The target is a CBS domain-containing protein from Chloroflexota, and the chain shown here may be only one domain of it. CBS domains usually come in pairs, and many of them bind adenosine nucleotides.

Target sequence: MEVLMNYHLTAQEIMQTEIASISGNASVREAVLAMRYNGTRSLLVFLSDDTKTYGIISYTDVVHKVLAEGKDASQVLVRSIATIPAHTILADTTIQYIAQVFREHNIGHAPVLDEKHRVIGVVSMTDLITEGISEPE

The binder is a nanobody, a single antibody domain that reaches its target mostly through three loops, CDR1 to CDR3. Residues are numbered straight along each chain, not by an antibody scheme.

Starting nanobody: EVQLQASGGGLVQPGGSLRLSCAASGIDLSFYALSWYRQAPGKQREVVATISADGTTDYQDSVEGRFTISRDMAKNTVYLQMNSLKPEDTAVYFCNAENIFKYGENYWGQGTQVTVSS

Here is the predicted structure of the unmutated complex.
Amino acid sequence: MEVLMNYHLTAQEIMQTEIASISGNASVREAVLAMRYNGTRSLLVFLSDDTKTYGIISYTDVVHKVLAEGKDASQVLVRSIATIPAHTILADTTIQYIAQVFREHNIGHAPVLDEKHRVIGVVSMTDLITEGISEPE
Amino acid sequence: EVQLQASGGGLVQPGGSLRLSCAASGIDLSFYALSWYRQAPGKQREVVATISADGTTDYQDSVEGRFTISRDMAKNTVYLQMNSLKPEDTAVYFCNAENIFKYGENYWGQGTQVTVSS
């Protein structure tokens, strides 16, 4: 079976619109449980005293900054390991360019912004692969 | 109705101690992170100490070892024990309760003044 390369697709077309989030004041343990409950590998991180700044926490952050360091997830707050501010993607950014951003910043998830700079979804490496590489009929 | 009532502020000499209390009503603390913030005149409000919904604590570097955040789940109250107070701790202190899963669902108590002066 041959595959199609769908480089023309944009962040808005492939992103997840059901956005799961967590406070930067939650523990990493609470974040991991929330990711499992929501079936996601990242969470948008909000800060109680800065409504204009968003972060993101992912499995990669937990693996690198908690597990690899031998830390206890119930002794670390989300804000101490999340990427704040998150690296963002504009809605009309194509798959190739999204992948370049992910490589450049060593990330696997990014909030997607509309032209008014509102978060409208989250795009992941899974979305890039699933939507970017498909089988014909 | 959710209400946070902060108390325990006052005037104290350097080296002294105070215990702030924040009584919460109308929420179940098991879903909320609780924090103490402070704001000195002309400065931005800053977080001092946080206790997450599962009991994990974190402190601003300048107060670590001197301040202790704790909570009593039966009384629905969060505390800030402040020891070895310094003039730079002078500020209005606020408690905050934030739902850890819902952006924008957070509550602020009224401030309580802490003044450290000889």

The site on the target is a mostly polar patch. It takes in S21, I22 and S23 on a strand, the loop N25 to S27, and R29, E30 and A34 on a helix. F46, S48, D49 and Y54 border it on one side, and the loop S74 to L77 on another. In the starting model, the nanobody's CDR2 lies over the N25–E30 stretch and the S74–L77 loop, while its CDR3 runs along the strand towards F46. Each variant below is compared with the parent, meaning the best design so far. Both the structures and the binding outcomes are computed, not measured, and only experiments could confirm them.

Is binding to the target worse or better with E98→P, at the start of the nanobody's CDR3? Far worse, by prediction, so the parent stays. E98 hydrogen-bonds to the target's S23 and N25 and lies against F46 and S48. With proline, the model no longer settles on a reliable placement. A likely reason is that proline's side chain cannot hydrogen-bond to those polar partners.

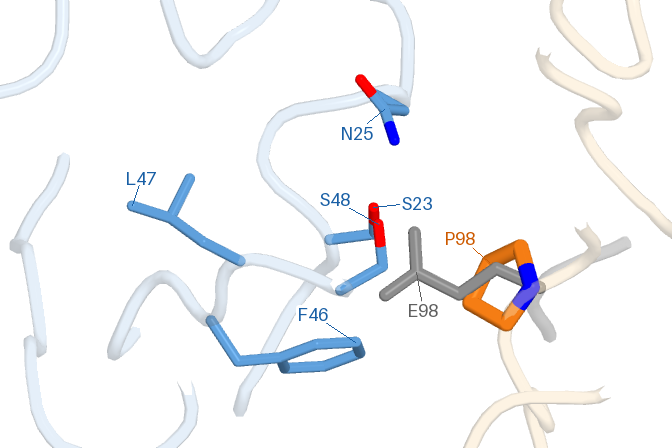
E98→P beside the target's S23, N25, F46 and S48, with the old side chain gray, the new one orange and the target's residues blue. Only one of the repeated predictions is pictured each time, with dashes for its possible hydrogen bonds; a bond that most other predictions lack is treated as absent in the text.

Assume T50→Q were introduced at the start of CDR2. Is binding to the target predicted to drop? Yes, and by a large margin; the parent is kept. T50 nestles against the target's N25 and L77. No dependable pose comes out for glutamine, so its contacts can't be read. Its extra length may simply be too much for a spot that a compact threonine fills.

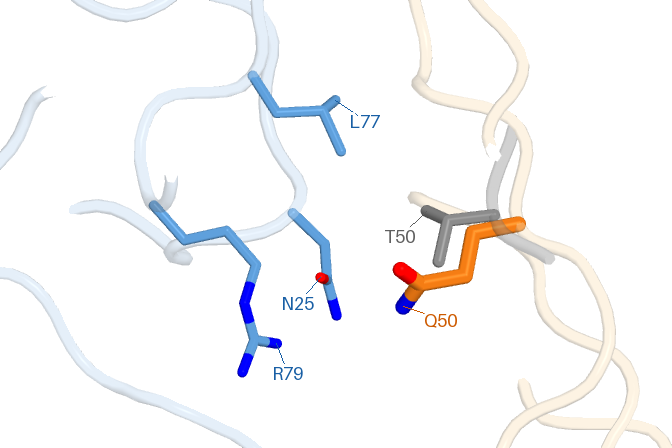
T50→Q next to the target's N25 and L77.

Can you tell me, please, whether binding gets worse or better with the T56→Q variant, further along CDR2? Much worse, most likely, and the substitution is dropped. T56 touches the target's S27, S74, Q75 and L77, and its side chain hydrogen-bonds to the backbone of S74. The modelled position of the glutamine version is too uncertain to interpret. Glutamine can also hydrogen-bond, so its greater bulk is the likelier problem.

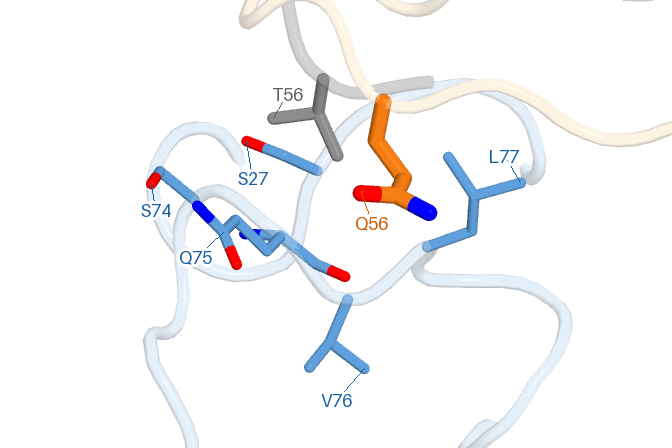
T56→Q facing the target's S27, S74, Q75 and L77.

What does A33→F/A53→H, one substitution in CDR1 and one in CDR2, do to the strength of the complex? It weakens it badly, according to the model, and the parent stands. A33 sits against the target's N25, while A53 only grazes E30. Both replacements are much larger than alanine, which may crowd the interface, but the pair can't be split and the new pose is unreliable.

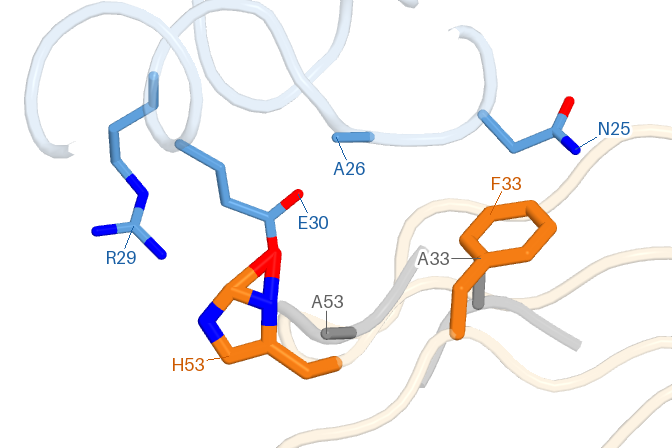
A33→F and A53→H near the target's N25, A26 and E30.

Is the A53→Y variant a stronger binder? No, it's predicted to be far weaker, and it goes no further. This time position 53 changes alone. Alanine has only a faint contact with the target's E30, and tyrosine leaves the model without a trustworthy arrangement. The ring's bulk is a reasonable suspect.

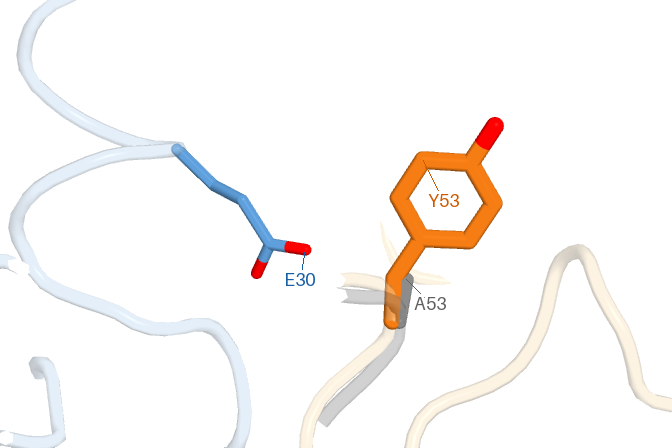
A53→Y by the target's E30.

Is binding worse or better with T50→G/S52→T, both in CDR2? Far worse, the prediction says, so the parent is unchanged. T50 rests on the target's N25 and L77, and S52 on A26. Glycine has no side chain to make T50's contacts, which may explain part of the loss. The share due to S52→T is unknown, as no clear pose emerges.

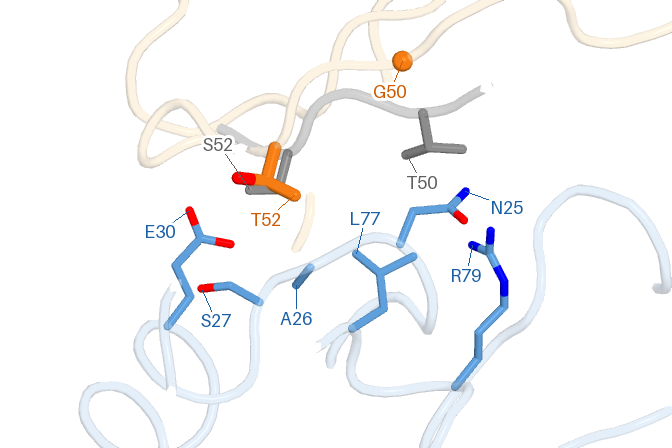
T50→G and S52→T near the target's N25, A26 and L77.

Assume A53→G were introduced. Is binding to the target predicted to drop? No, it's predicted to rise, and G53 joins the parent. Where alanine merely brushed the target's E30, the glycine's backbone now hydrogen-bonds to it. Glycine's small size and flexibility probably let the loop come close enough.

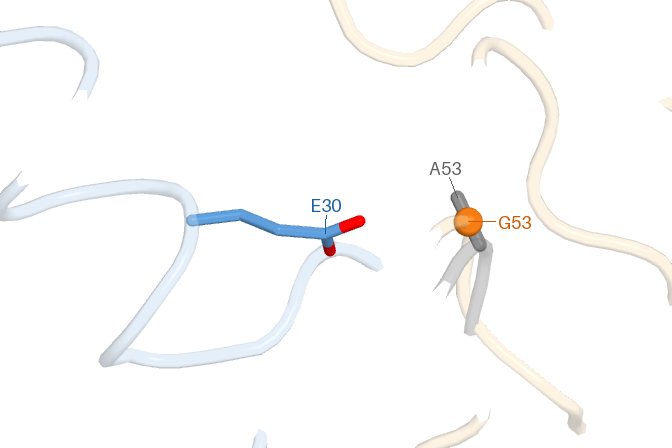
A53→G at the target's E30.

Can you tell me, please, whether S52→K makes binding better or worse? Much worse, most likely, and the parent keeps its serine. In this parent, S52 touches the target's A26 and hydrogen-bonds to E30. Lysine might be expected to welcome the negative charge of E30, yet the model finds no convincing placement for it. Its long chain may not fit where a small serine did.

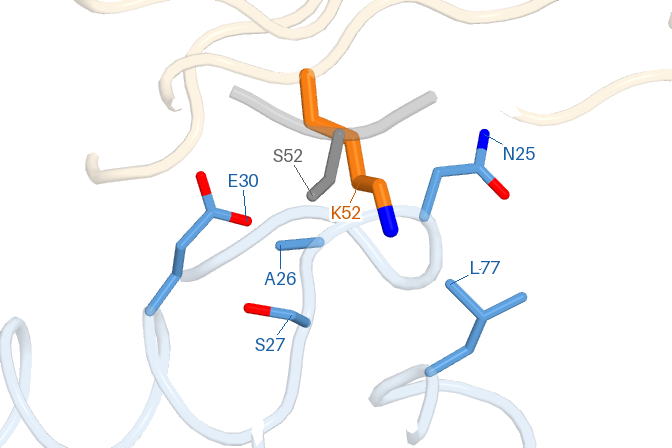
S52→K around the target's A26 and E30.

What does D54→Y, in the middle of CDR2, do to the strength of the complex? It weakens it greatly, in the model's estimate, and the aspartate stays. D54 hydrogen-bonds to the target's S27, forms a salt bridge with R29, and bonds to E30 through its own backbone. Tyrosine's pose is too unsure to compare, but it carries no negative charge to pair with R29.

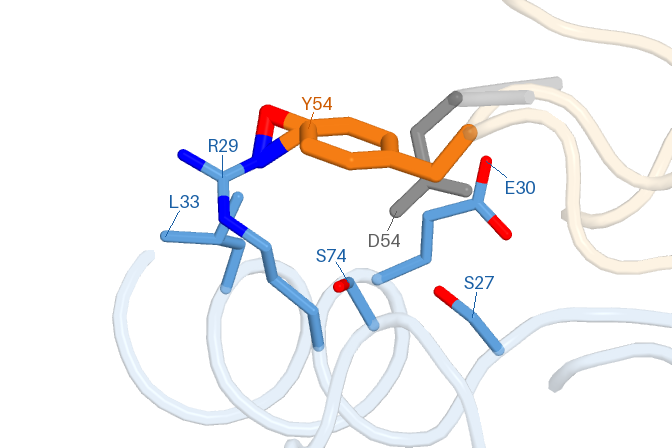
D54→Y with the target's S27, R29, E30 and S74.

Is the G53→H/I100→S variant, which joins CDR2 to CDR3, a stronger binder? No, it's expected to be a far weaker one, and neither substitution is kept. H53 still hydrogen-bonds to the target's E30, and the backbone pairing between position 100 and S23 survives. What goes is I100's contact with I22 and A26. Swapping a greasy side chain for a small polar one probably costs something there, though H53 may share the blame.

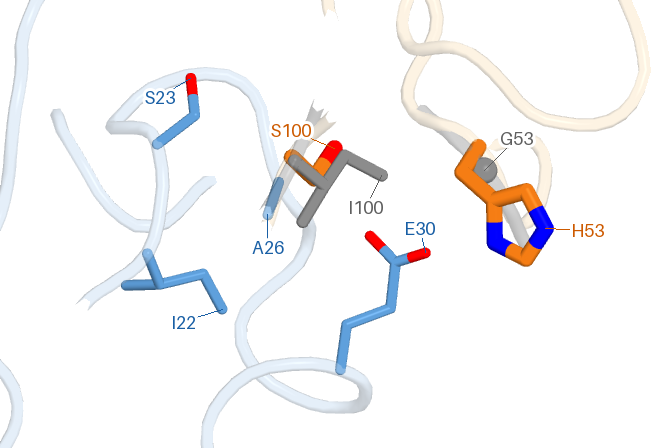
G53→H and I100→S beside the target's I22, S23, A26 and E30.

Is binding worse or better with T56→A/I100→L? Better, by prediction, and both substitutions enter the parent. A56 keeps only Q75 of the four target residues T56 touched, and loses the bond to the backbone of S74. L100 retains the backbone pairing with S23 and the contact with A26. Nearby, D54 now also touches S27 and S74, and E98 gains a hydrogen bond to S48. The smaller alanine may give D54 room, but the two substitutions were never tested apart.

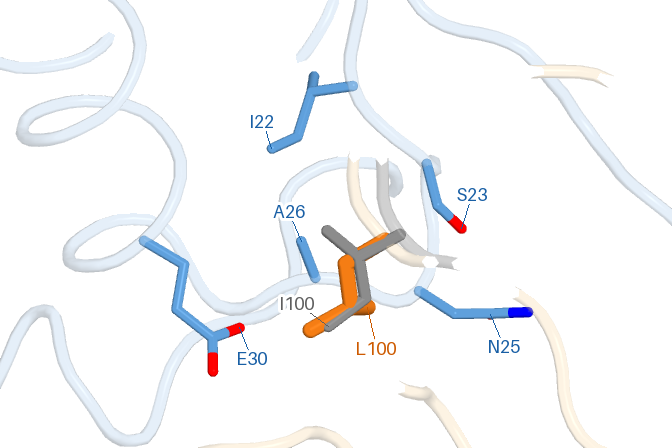
I100→L, one half of the pair, near the target's I22, S23 and A26.

Assume K102→V were introduced in CDR3. Is binding to the target predicted to drop? No, it's predicted to stay level, and the parent keeps its lysine. Both side chains sit at the fringe, in slight contact with the target's F46. Losing a positive charge seems to matter little where there is no close partner for it.

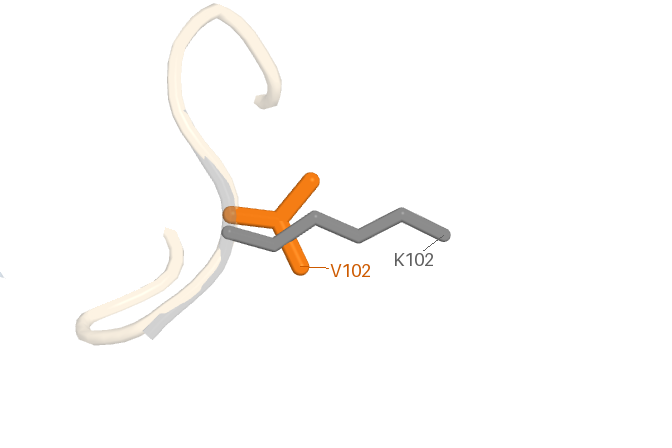
K102→V, with no target residue close enough to be drawn.

Can you tell me, please, whether binding gets worse or better with the E98→R variant? Much worse, most likely, so E98 remains. Arginine does form a new salt bridge with the target's D49, and the nanobody's Y103 moves onto D49 too. But E98's hydrogen bonds to S23, N25 and S48 all vanish, as does Y37's bond to S48. One new charge pair apparently doesn't make up for that lost network.

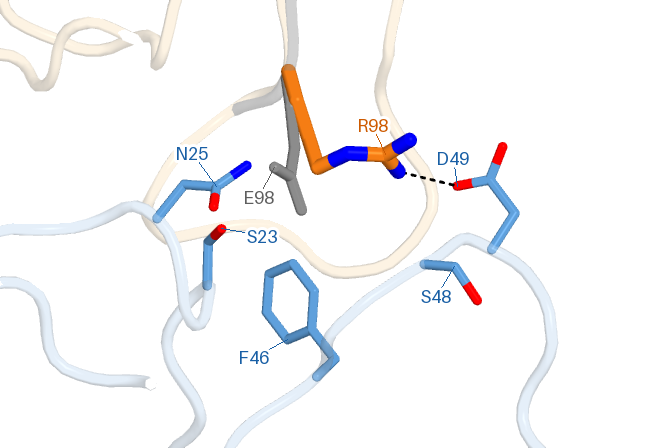
E98→R among the target's S23, N25, S48 and D49.

What does S35→R/D54→E/N99→T, spread over all three CDRs, do to the strength of the complex? It weakens it severely, on the computed ranking, and the parent is retained. S35 and N99 have only marginal contact with the target, whereas D54 holds S27, R29 and E30. Glutamate keeps the negative charge but is longer. With three substitutions at once and no reliable pose, the contacts can't say which one does the damage.

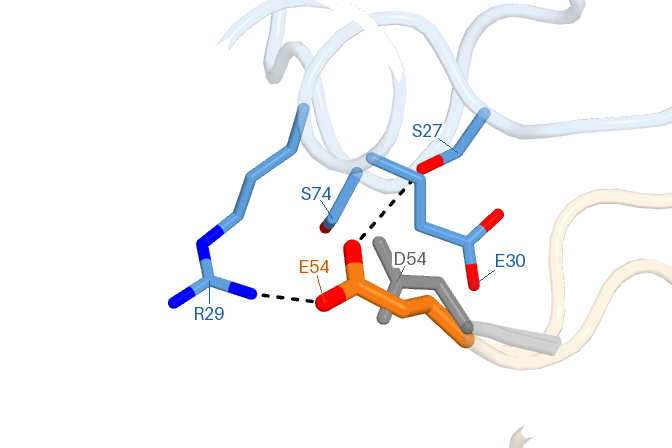
D54→E, one of the three substitutions, by the target's S27, R29, E30 and S74.

Is the F101→Y variant, in CDR3, a stronger binder? No, it's predicted to bind about as well, and it isn't carried forward. Both residues lie against the target's I22 and A34. The aromatic ring is preserved, and the added hydroxyl finds no partner on the target, which fits a level result.

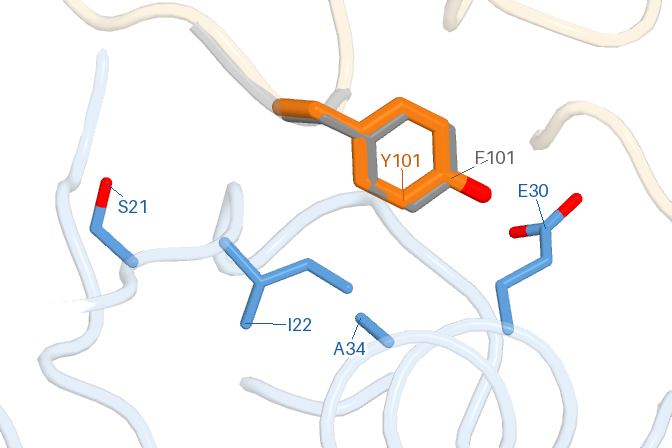
F101→Y against the target's I22 and A34.

Is binding worse or better with D54→Y/L100→V? Worse, the model suggests, though not drastically, and the parent holds. Y54 now hydrogen-bonds to the target's R29 and rests on it, but the salt bridge is gone, along with the bond to S27. V100 keeps the S23 pairing and the A26 contact. The missing charge pair is the plainest candidate for the loss, with valine's part unresolved.

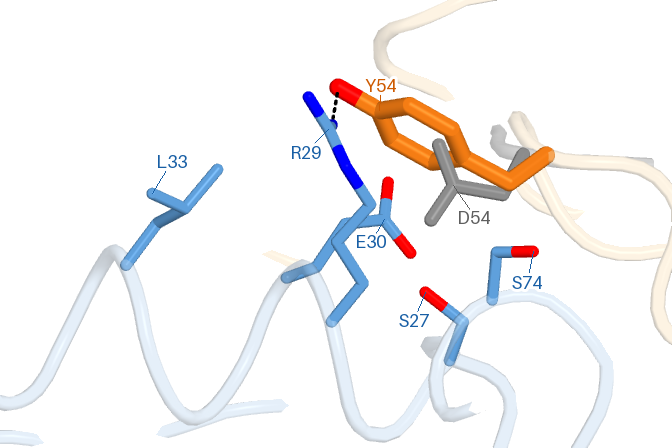
D54→Y, one half of the pair, near the target's S27, R29, E30 and S74.

Assume F101→Y/Y103→E/N106→Q were introduced together in CDR3. Is binding to the target predicted to drop? No, it's predicted to improve, and all three are adopted. Y101 makes the same contacts as F101, and Q106, like N106, hardly meets the target's S48. The visible change is E103, which stays against F46 and adds contact and a hydrogen bond with the target's Y54. As F101→Y was neutral alone, that new bond is a plausible source of the gain, though Y103→E was never tried by itself.

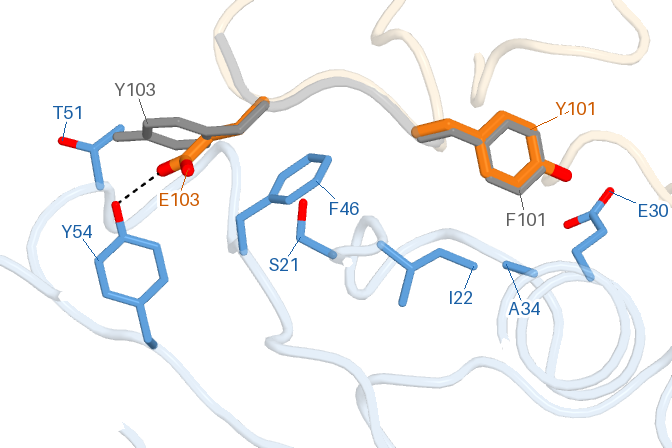
F101→Y and Y103→E with the target's I22, A34, F46 and Y54.

Can you tell me, please, whether A33→T/L100→R makes binding better or worse? Much worse, most likely, and the parent survives. R100 gains a salt bridge with the target's E30 and T33 reaches A26 as well as N25. Against that, D54 loses its backbone bond to E30, and E98 its bond to N25. The newcomers may disturb their neighbors, but the contacts alone don't fully explain so large a fall.

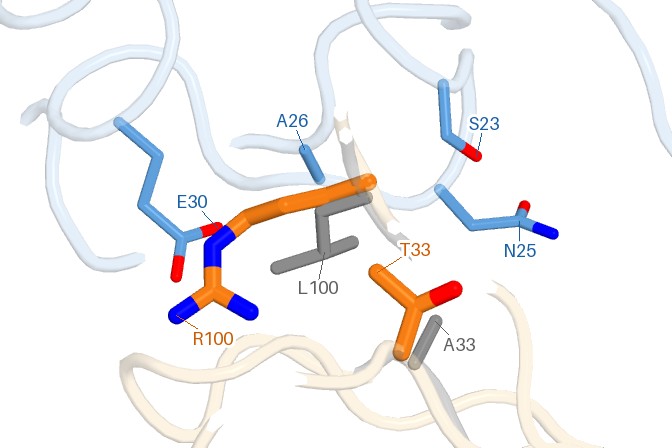
A33→T and L100→R by the target's S23, N25, A26 and E30.

The best design overall is therefore the parent that carries A53→G, T56→A, I100→L, F101→Y, Y103→E and N106→Q. It is predicted to bind far better than the starting nanobody.

Final nanobody: EVQLQASGGGLVQPGGSLRLSCAASGIDLSFYALSWYRQAPGKQREVVATISGDGATDYQDSVEGRFTISRDMAKNTVYLQMNSLKPEDTAVYFCNAENLYKEGEQYWGQGTQVTVSS

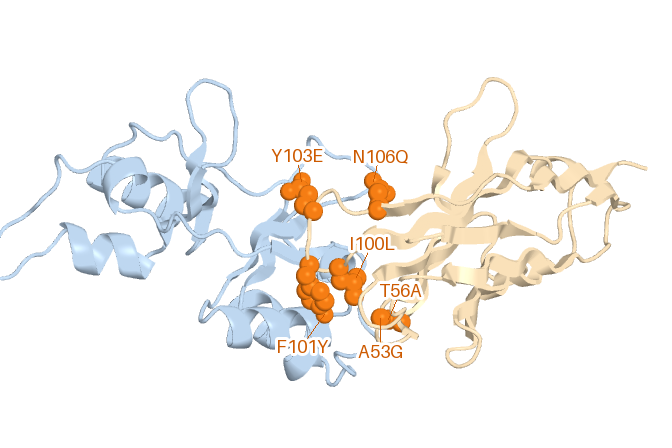
The whole final complex, with the target pale blue, the nanobody pale orange and the changed side chains as orange spheres.

What does this target want from a binder? The predictions favor two polar anchors. At position 98, a glutamate can hydrogen-bond to the target's S23, N25 and S48, and neither proline nor arginine replaces it. At position 54, an aspartate can pair with R29 while also reaching S27. Tyrosine does worse there both alone and in company, and glutamate failed only as part of a triple, so it remains an open question.

Between these anchors, CDR2 is best kept compact. Glycine at 53 brings the backbone to E30, while tyrosine there is costly and histidine fared badly in both its pairings. Threonine at 50 and serine at 52 look well sized: glutamine at 50 and lysine at 52 are each predicted to hurt. At 56, glutamine is poor, while alanine is acceptable at least alongside leucine at 100.

In CDR3, position 100 seems to want a greasy side chain over A26, with leucine the best seen, though every change there came with another. Position 101 needs an aromatic ring against I22 and A34, and either phenylalanine or tyrosine serves. A glutamate at 103, within reach of Y54, looks promising but unproven on its own. The things to avoid are bulk in CDR2 and a new charge pair bought by giving up hydrogen bonds already in place.